Nanobody variants against a DUF664 domain-containing protein

The target is a DUF664 domain-containing protein from Streptomycetaceae.

Target sequence: MTEFEDSWLVDAIWRATDLTRAYLSQNRIQVETCLAGLGTGRLERVLAWLVLEHDELFERLGEPSMAVRDLDVVAALSPVENEFATAVAVRRVAAQETGLTAALGDLALPDQVHAVTVCTVVMALEALGRVRALEEVDAKAVEYERMGHPRPYPVI

Starting nanobody, numbered sequentially rather than by an antibody scheme: EVQLVESGGGVVQPGRSLRLSCAASGFKLRGSPMHWVRQAPGKGLEWIGNIFGLGLTVYNPSLKSLVTISRDDSTNTLYLQMNSLRAEDTAIYYCARQSRFNPPRYIEDLEYWGKGTLVTVSS

Co-folded model of the target and the binder:
């Protein structure tokens, strides 16, 4: 058996899951701290996973549109240094002025991570509601642990 | 039905370049992390790299300068470009799909594999 050499992928999956949960739970402290200390390589993997999660939900829900005011409420949970760039980018997507990929293209990497997460959270809240959206995230976390991928960092 | 079909293998001379293809059907490549893995004769599996999300690529550090992974979403085809081939690059090359919902701990447990394409680097 050859152990997977990209251990940063498991870390990225958990960071993406925890960030999404933090937004859904309106936990501003966890939103601010979830990515703390991550360098560029790890953040790139977090972003890549978040895009996969976004695109899956977007397709499953029939490519929904997003209300701008709901985006502003969720984007306000972003860290102060990321909030403005994140909100601008997400509004452009919601207004159909650009696609998600293009909207992310001018952003710094941390802003990209928050912007895609905000899009996913808004979709989840509008289509599923907070309780069901949290249940889906928590079910994924339980499944990761069952498969032998416990969270590789402390949650404090 | 999910299918992954590798092609482009064959006998090549040292120092040459080669591009392998992996044609996918039954799912969209963009929707899953995709990997290239190789196995040299008598050796274990060696991870080459992956591509996922918006086209983010991650490579095995020992191979990073020699390989490029790309994806054409319009033809649903994954590519591996290999440069400056050496005899030690002789191997069966596989493309493999990773589960979005069940990420493996071991390379052998990637959820779906192509049958592989043989590359022989020889004078």
């Amino acid at each position: 058996m050859t152990e997977f050499e990209d251990s940063w992928l498991v870390d990225a999956i958990w960071r993406a899951t925890d960030l999404t949960r933090a937004y859904l739970s309106q936990n501003r402290i966890q939103v601010e701290t979830c990515l703390a200390g991550l360098g560029t390589g790890r953040l790139e993997r977090v972003l890549a996973w978040l895009v996969l999660e976004h695109d899956e939900l977007f397709e499953r829900l029939g490519e929904p549109s997003m209300a701008v005011r709901d985006l502003d409420v969720v984007a306000a949970l972003s860290p102060v240094e990321n909030e403005f760039a994140t909100a601008v980018a997400v509004r452009r997507v919601a207004a159909q002025e650009t696609g998600l990929t293009a909207a992310l293209g001018d952003l710094a990497l941390p802003d990209q991570v928050h912007a895609v997460t905000v899009c996913t959270v808004v979709m989840a809240l509008e289509a599923l509601g907070r309780v069901r959206a949290l249940e889906e995230v928590d079910a994924k976390a339980v499944e990761y642990e069952r498969m032998g991928h416990p969270r590789p960092y402390p949650v404090i | 039905e999910v299918q992954l079909v590798e092609s482009g293998g064959g006998v090549v001379q040292p120092g040459r370049s080669l591009r392998l293809s992996c044609a996918a059907s039954g799912f969209k490549l963009r929707g899953s992390p995709m990997h290239w893995v190789r196995q040299a004769p008598g050796k274990g599996l060696e991870w080459i790299g992956n591509i996922f999300g918006l086209g983010l690529t991650v490579y095995n550090p020992s191979l990073k300068s020699l390989v490029t992974i790309s994806r054409d979403d319009s033809t649903n085809t994954l590519y591996l470009q290999m440069n400056s081939l050496r005899a030690e690059d002789t191997a069966i090359y596989y493309c493999a799909r990773q589960s979005r919902f069940n990420p493996p701990r071991y390379i052998e447990d990637l959820e779906y594999w192509g049958k592989g394409t043989l590359v022989t680097v020889s004078s």

All structures and binding changes here are computational predictions, not measurements.

Round 1. The replacement is Arg100 to Ile in the binder's CDR3 loop, where the arginine rests against target Leu52 and Glu56. Predicted binding is essentially unchanged, and the starting design stays. Ile100 keeps target Glu56 and trades Leu52 for Trp49, which suggests that a hydrophobic side chain can stand in for the charged one.

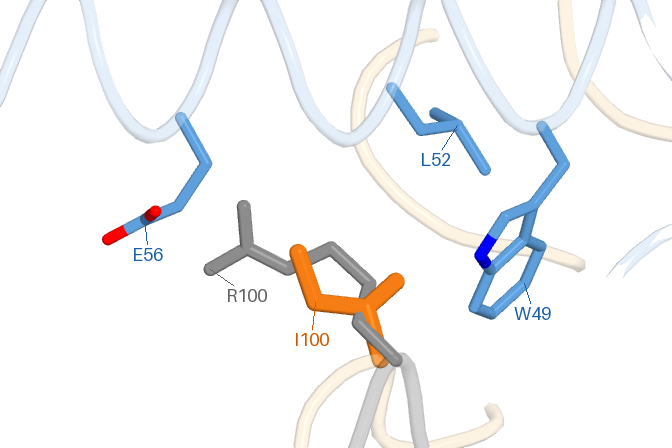
Arg100 to Ile, with the old side chain gray, the new one orange, and target Trp49, Leu52 and Glu56 blue. Only one of the repeated predictions is pictured each time, with dashes for its possible hydrogen bonds; some don't hold up in repeat predictions, and the text doesn't count them.

Round 2. Pro104 to Glu alters a CDR3 residue that only grazes target Phe4 and His149. Predicted binding is sharply reduced, so the proline stays. The variant has no reliable modelled placement. Proline may hold the loop in shape, or a charge may be unwelcome here.

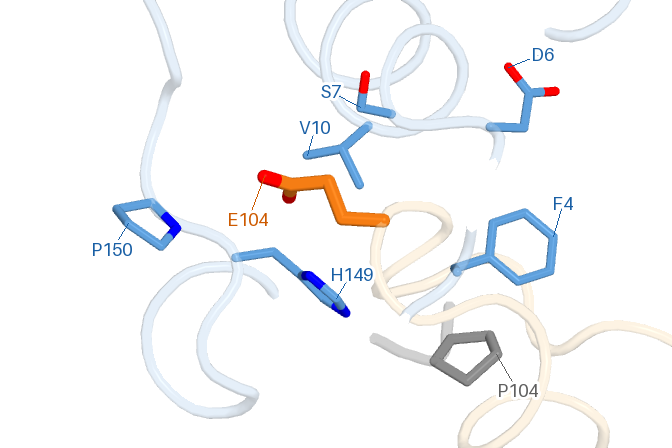
Pro104 to Glu, laid onto the earlier design's pose, with target Phe4, Asp6 and His149.

Round 3. Gly31 to Trp in CDR1 is paired with Arg105 to Asn in CDR3. The glycine brushes target Leu52, and the arginine shares a backbone hydrogen bond with target Phe4. The pair leaves predicted binding about the same and is not kept. Trp31 lies against target Asp55 and Glu59, and binder Pro103 gains packing with target His149, but Asn105 makes only glancing contacts and lacks the bond. Gains and losses may cancel.

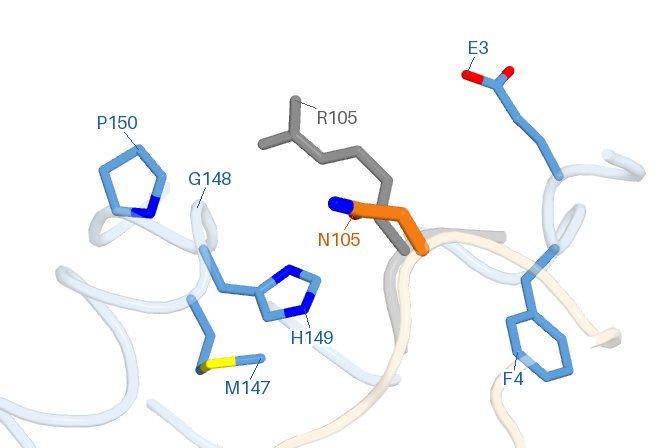
Arg105 to Asn, with target Glu3, Phe4, Met147 and His149.

Round 4. The replacements are Val58 to Tyr in CDR2 and Asn102 to Leu in CDR3, whose old side chains meet target Arg45 and Met147, respectively. Predicted binding is reduced, and both are dropped. With no dependable pose, the contacts cannot show which is responsible.

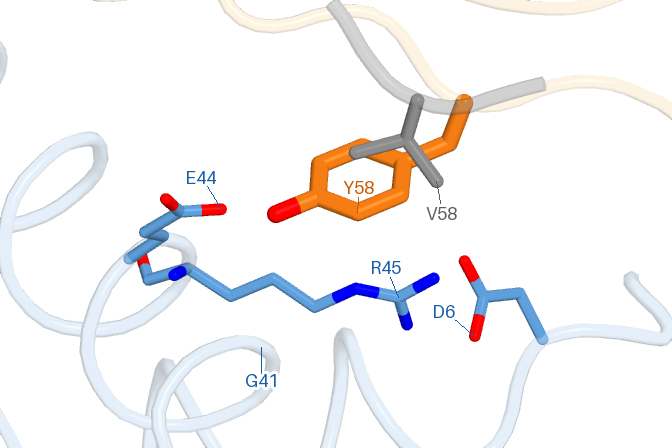
Val58 to Tyr, with target Asp6, Glu44 and Arg45.

Round 5. Gly53 to Tyr adds a ring in CDR2, where the glycine lightly touches target Ala48 and Leu52. This reduces predicted binding, and the glycine stays. The variant's placement is uncertain, but a large side chain may not fit so close to the target helix.

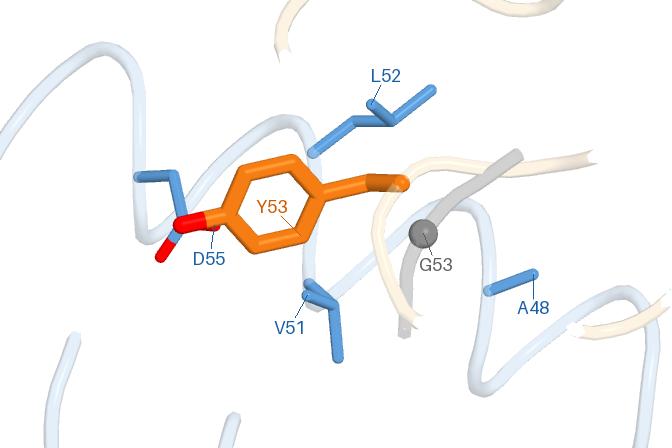
Gly53 to Tyr, laid onto the earlier design's pose, with target Ala48, Val51 and Leu52.

Round 6. Binder Val58 to Asn comes with Tyr106 to Asn. The valine contacts target Arg45, while the tyrosine, in CDR3, lies along target Met1, Thr2 and Glu3. There is no appreciable change in predicted binding, and neither is retained. Asn58 hydrogen-bonds to target Arg45, Asn106 finds no lasting partner, and binder Ile107 loses its packing with target Phe4. The new bond, along with packing gained between binder Pro103 and target His149, may offset the losses.

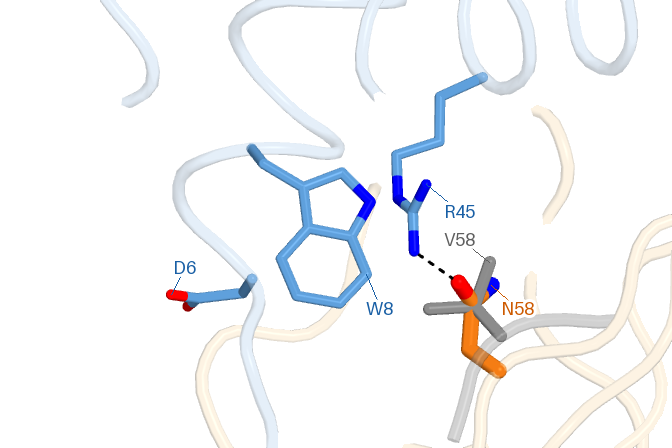
Val58 to Asn, with target Asp6, Trp8 and Arg45.

Round 7. Gly31 to Ile replaces the CDR1 glycine that skims target Leu52. Predicted binding is improved, and this becomes the best design so far. Ile31 packs against target Asp55. Elsewhere, binder Lys28 reaches target Glu59 and forms a salt bridge with Glu63, while binder Arg100 forms one with target Glu53. A branched side chain in place of flexible glycine probably steadies CDR1 against this acidic stretch.

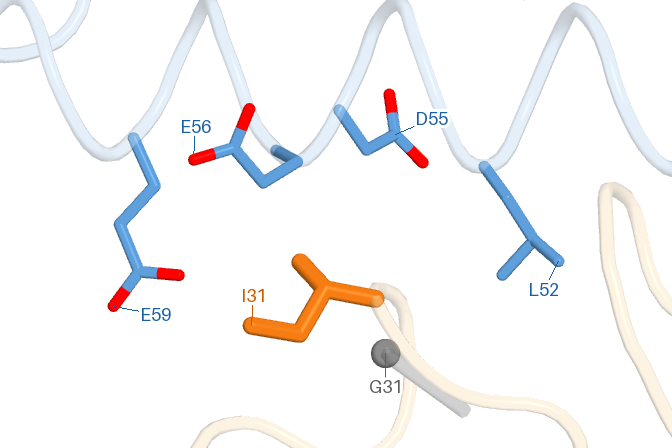
Gly31 to Ile, with target Leu52, Asp55, Glu56 and Glu59.

Round 8. Binder Ile31 to Ser and Tyr106 to Pro are made together. The isoleucine rests on target Asp55, and the tyrosine on the target's first three residues. Predicted binding is greatly reduced, and the pair is discarded. No trustworthy pose emerges. Serine offers less packing surface and proline restricts the backbone, so either could contribute.

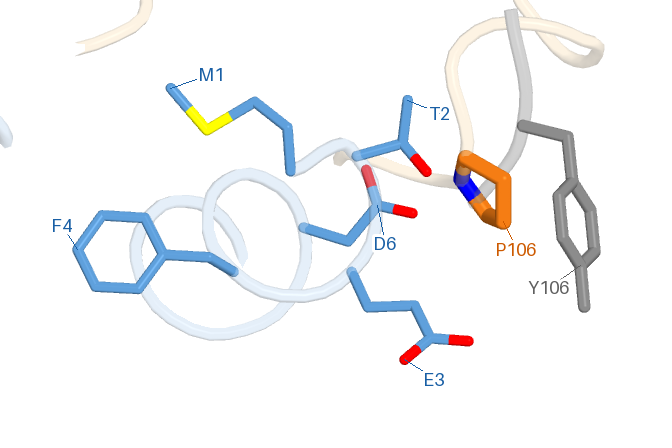
Tyr106 to Pro, with target Met1, Thr2, Glu3 and Phe4.

Round 9. Ile31 to Gly and Tyr106 to Gly remove the same two binder side chains from target Asp55 and the target's N-terminus. The result is reduced predicted binding, so Ile31 and Tyr106 stay. Both glycines make only faint contact, binder Lys28 leaves target Glu59, and binder Arg100 loses its salt bridge to target Glu53. Undoing round 7 could account for the drop, leaving the cost of Gly106 unclear.

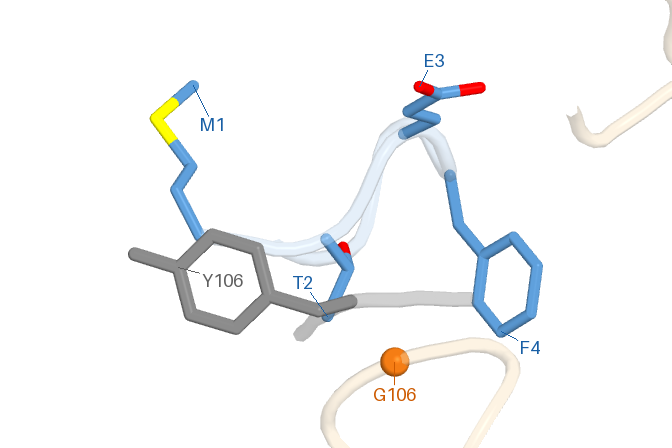
Tyr106 to Gly, with target Met1, Thr2, Glu3 and Phe4.

Round 10. Gly53 to Met puts a flexible side chain where CDR2 just reaches target Ala48, Val51 and Leu52. Predicted binding is strongly reduced, and methionine is rejected. The complex cannot be modelled with confidence. If space is the problem, flexibility does not appear to relieve it.

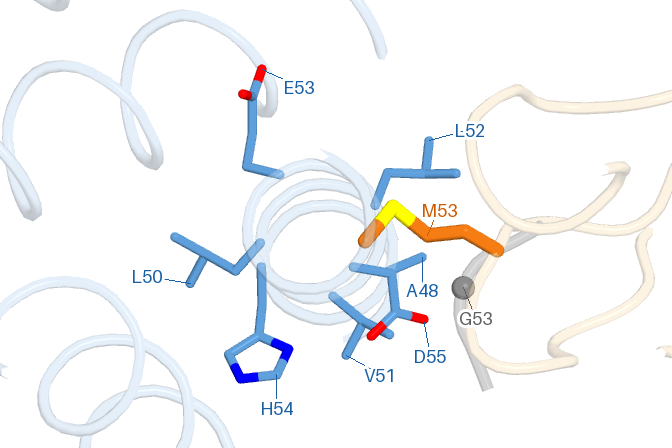
Gly53 to Met, laid onto the earlier design's pose, with target Ala48, Val51, Leu52 and Asp55.

Round 11. Binder Gly53 to Phe changes the same glycine, in light contact with target Ala48, Val51 and Leu52. Predicted binding is reduced, and the best design so far stands. The pose is again unresolved. Together with tyrosine and methionine, this suggests that the position lacks room for bulk or needs a backbone shape that favors glycine.

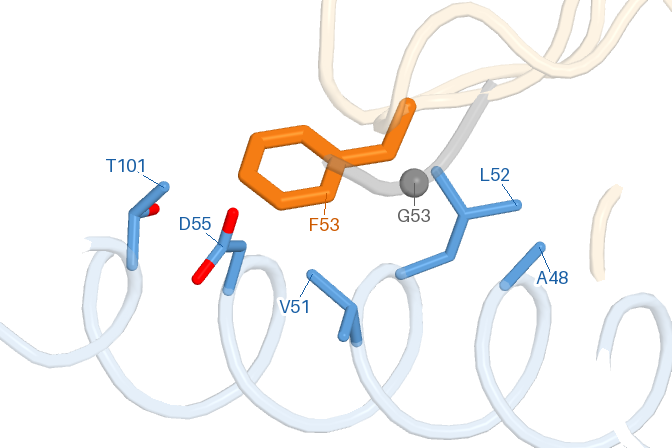
Gly53 to Phe, with target Ala48, Val51, Leu52 and Thr101.

Round 12. Arg100 to Ile is combined with Pro103 to Ile in CDR3. The arginine touches target Trp49 and Glu56 and pairs with Glu53, but sits near the like charge of target Lys140. The proline contacts target Ile13 and His149, with a backbone hydrogen bond to the latter. Together they improve predicted binding, and both are carried forward. Ile100 packs against target Trp49, Leu52 and Glu56, shedding both the salt bridge and the like-charge contact. Ile103 keeps the proline's contacts and adds target Val10 and Tyr144, while binder Leu110 gains target Phe4. Since Ile100 alone is neutral in round 1, fuller hydrophobic packing at 103 is the likelier cause, although the background differs.

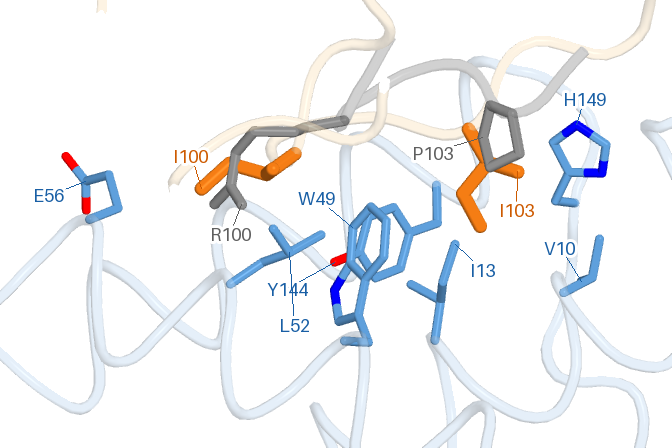
Arg100 to Ile and Pro103 to Ile, with target Val10, Ile13, Trp49, Leu52, Tyr144 and His149.

Round 13. Binder Ile103 to Thr changes the side chain lying among target Val10, Ile13, Tyr144 and His149. With threonine, predicted binding is reduced, so isoleucine remains. Thr103 keeps target Ile13 and His149, including the backbone bond, but loses Val10 and Tyr144. A smaller, more polar side chain seems to fill this largely hydrophobic site less well, even though binder Ile100 gains a backbone hydrogen bond to target Tyr144.

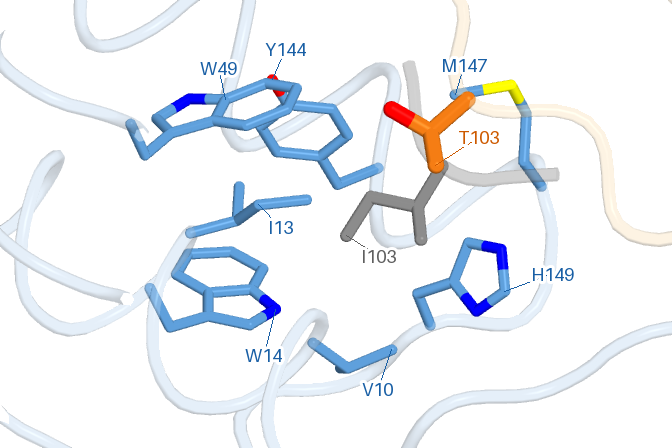
Ile103 to Thr, with target Val10, Ile13, Tyr144 and His149.

Round 14. Pro33 to Ile alters a CDR1 residue seated against target Trp49 and Leu52. Predicted binding is greatly improved, making this the best design so far. Ile33 has the same partners. Binder Ile100 gains target Glu53, and binder Glu108 gains packing and a hydrogen bond with target Thr2, while binder Phe101 and Ile103 lose target Lys140 and Val10, respectively. These shifts do not clearly explain so large a gain. Isoleucine may fit the hydrophobic patch more closely or let the loop settle differently.

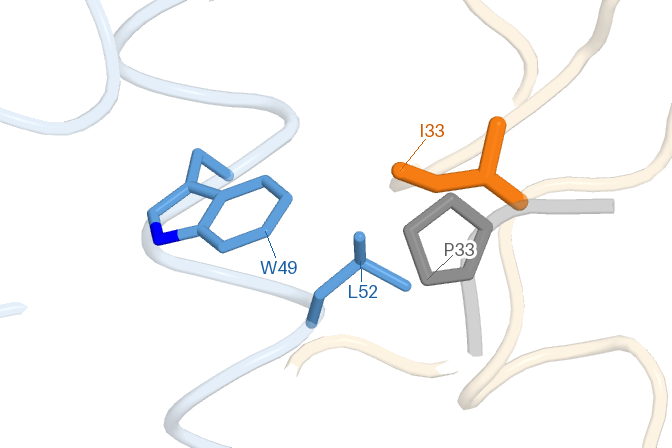
Pro33 to Ile, with target Trp49 and Leu52.

Round 15. Binder Ile33 to Trp is paired with Asp109 to Glu in CDR3. The isoleucine sits on target Trp49 and Leu52, and the aspartate hardly reaches target Met1. Predicted binding is reduced, and neither is kept. Trp33 contacts target Phe4, Leu9 and Trp49 but leaves Leu52, while Glu109 only grazes target Met147. Binder Leu54 loses target Thr101, and binder Glu108 loses a hydrogen bond to target Thr2. The large ring may displace neighboring loops, though its effect is not isolated.

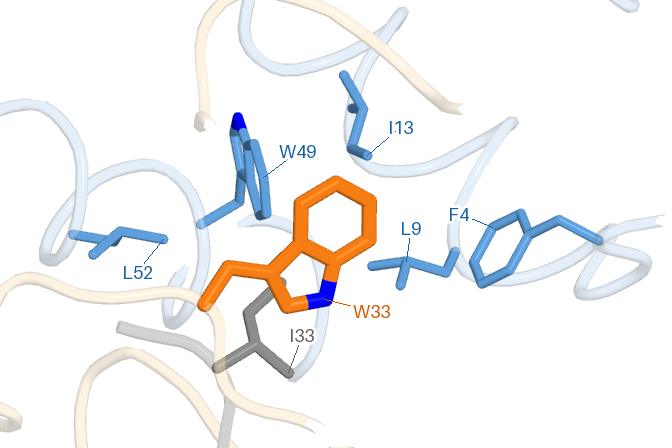
Ile33 to Trp, with target Phe4, Leu9, Trp49 and Leu52.

Round 16. Arg30 to Ile replaces a CDR1 residue that forms a salt bridge with target Asp55. The change reduces predicted binding, and arginine stays. Ile30 merely brushes target Leu52 and Asp55, so the missing charge pair is the likely cost.

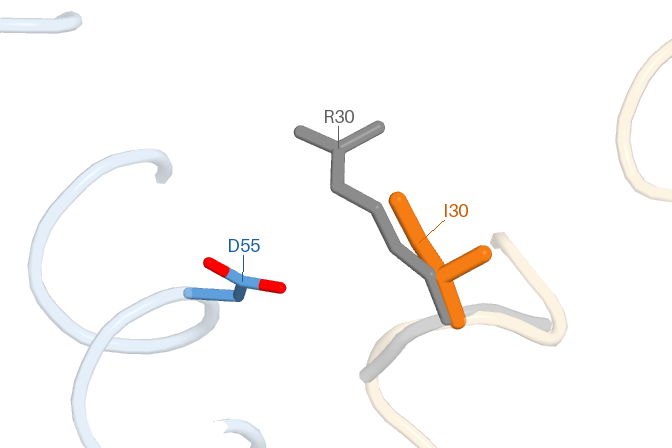
Arg30 to Ile, with target Asp55.

Round 17. Binder Tyr106 to Pro is made alone, replacing the residue that lies along target Met1, Thr2 and Glu3. Predicted binding is severely reduced, and tyrosine is retained. Pro106 scarcely touches the target. Binder Arg105 loses its backbone bond with target Phe4, and binder Glu108 loses target Met1 and its bond to the Thr2 backbone. Because asparagine is tolerated here within the pair of round 6, backbone distortion is a likelier cause than loss of the aromatic ring alone.

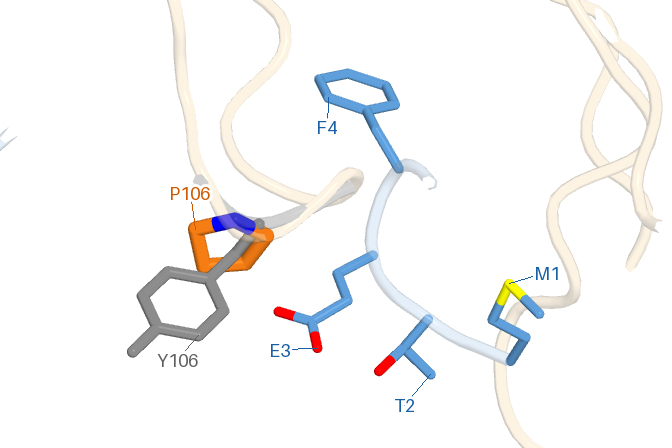
Tyr106 to Pro, with target Met1, Thr2, Glu3 and Phe4.

The best design overall is that of round 14, carrying Gly31 to Ile, Pro33 to Ile, Arg100 to Ile and Pro103 to Ile. Its predicted binding is greatly improved over the start, and its interface is modelled with confidence.

Final sequence: EVQLVESGGGVVQPGRSLRLSCAASGFKLRISIMHWVRQAPGKGLEWIGNIFGLGLTVYNPSLKSLVTISRDDSTNTLYLQMNSLRAEDTAIYYCARQSIFNIPRYIEDLEYWGKGTLVTVSS

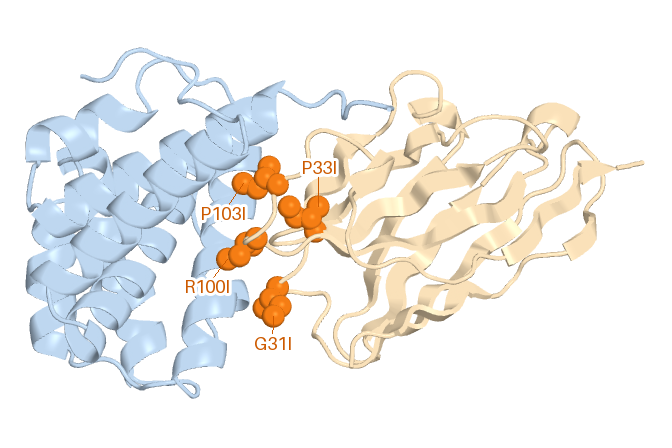
The final complex, with the target pale blue, the binder pale orange, and side chains that differ from the start as orange spheres.

Against this target, the predictions favor medium-sized, branched hydrophobic side chains around target Trp49 and Leu52. Binder Ile33 covers both and gives the clearest single gain. Binder Ile103 reaches target Ile13, Trp49, Tyr144 and His149, while position 100 accepts isoleucine or arginine. Along the target's acidic stretch, the favored binder has Ile31 for packing, with Arg30 and Lys28 supplying positive charges opposite target Asp55 and Glu59.

The predictions also favor a CDR3 backbone that can pair with the target's N-terminus, where binder Arg105, Ile107 and Glu108 hydrogen-bond to target Phe4 or Thr2. In CDR2, Phe52, Leu54 and Leu56 provide further modelled packing, though none is varied here. The binder changes to avoid, as predicted, are bulk at Gly53, glutamate in place of Pro104, proline at 106, a small polar residue at 103, loss of the charge at 30, and possibly a ring as large as tryptophan at 33.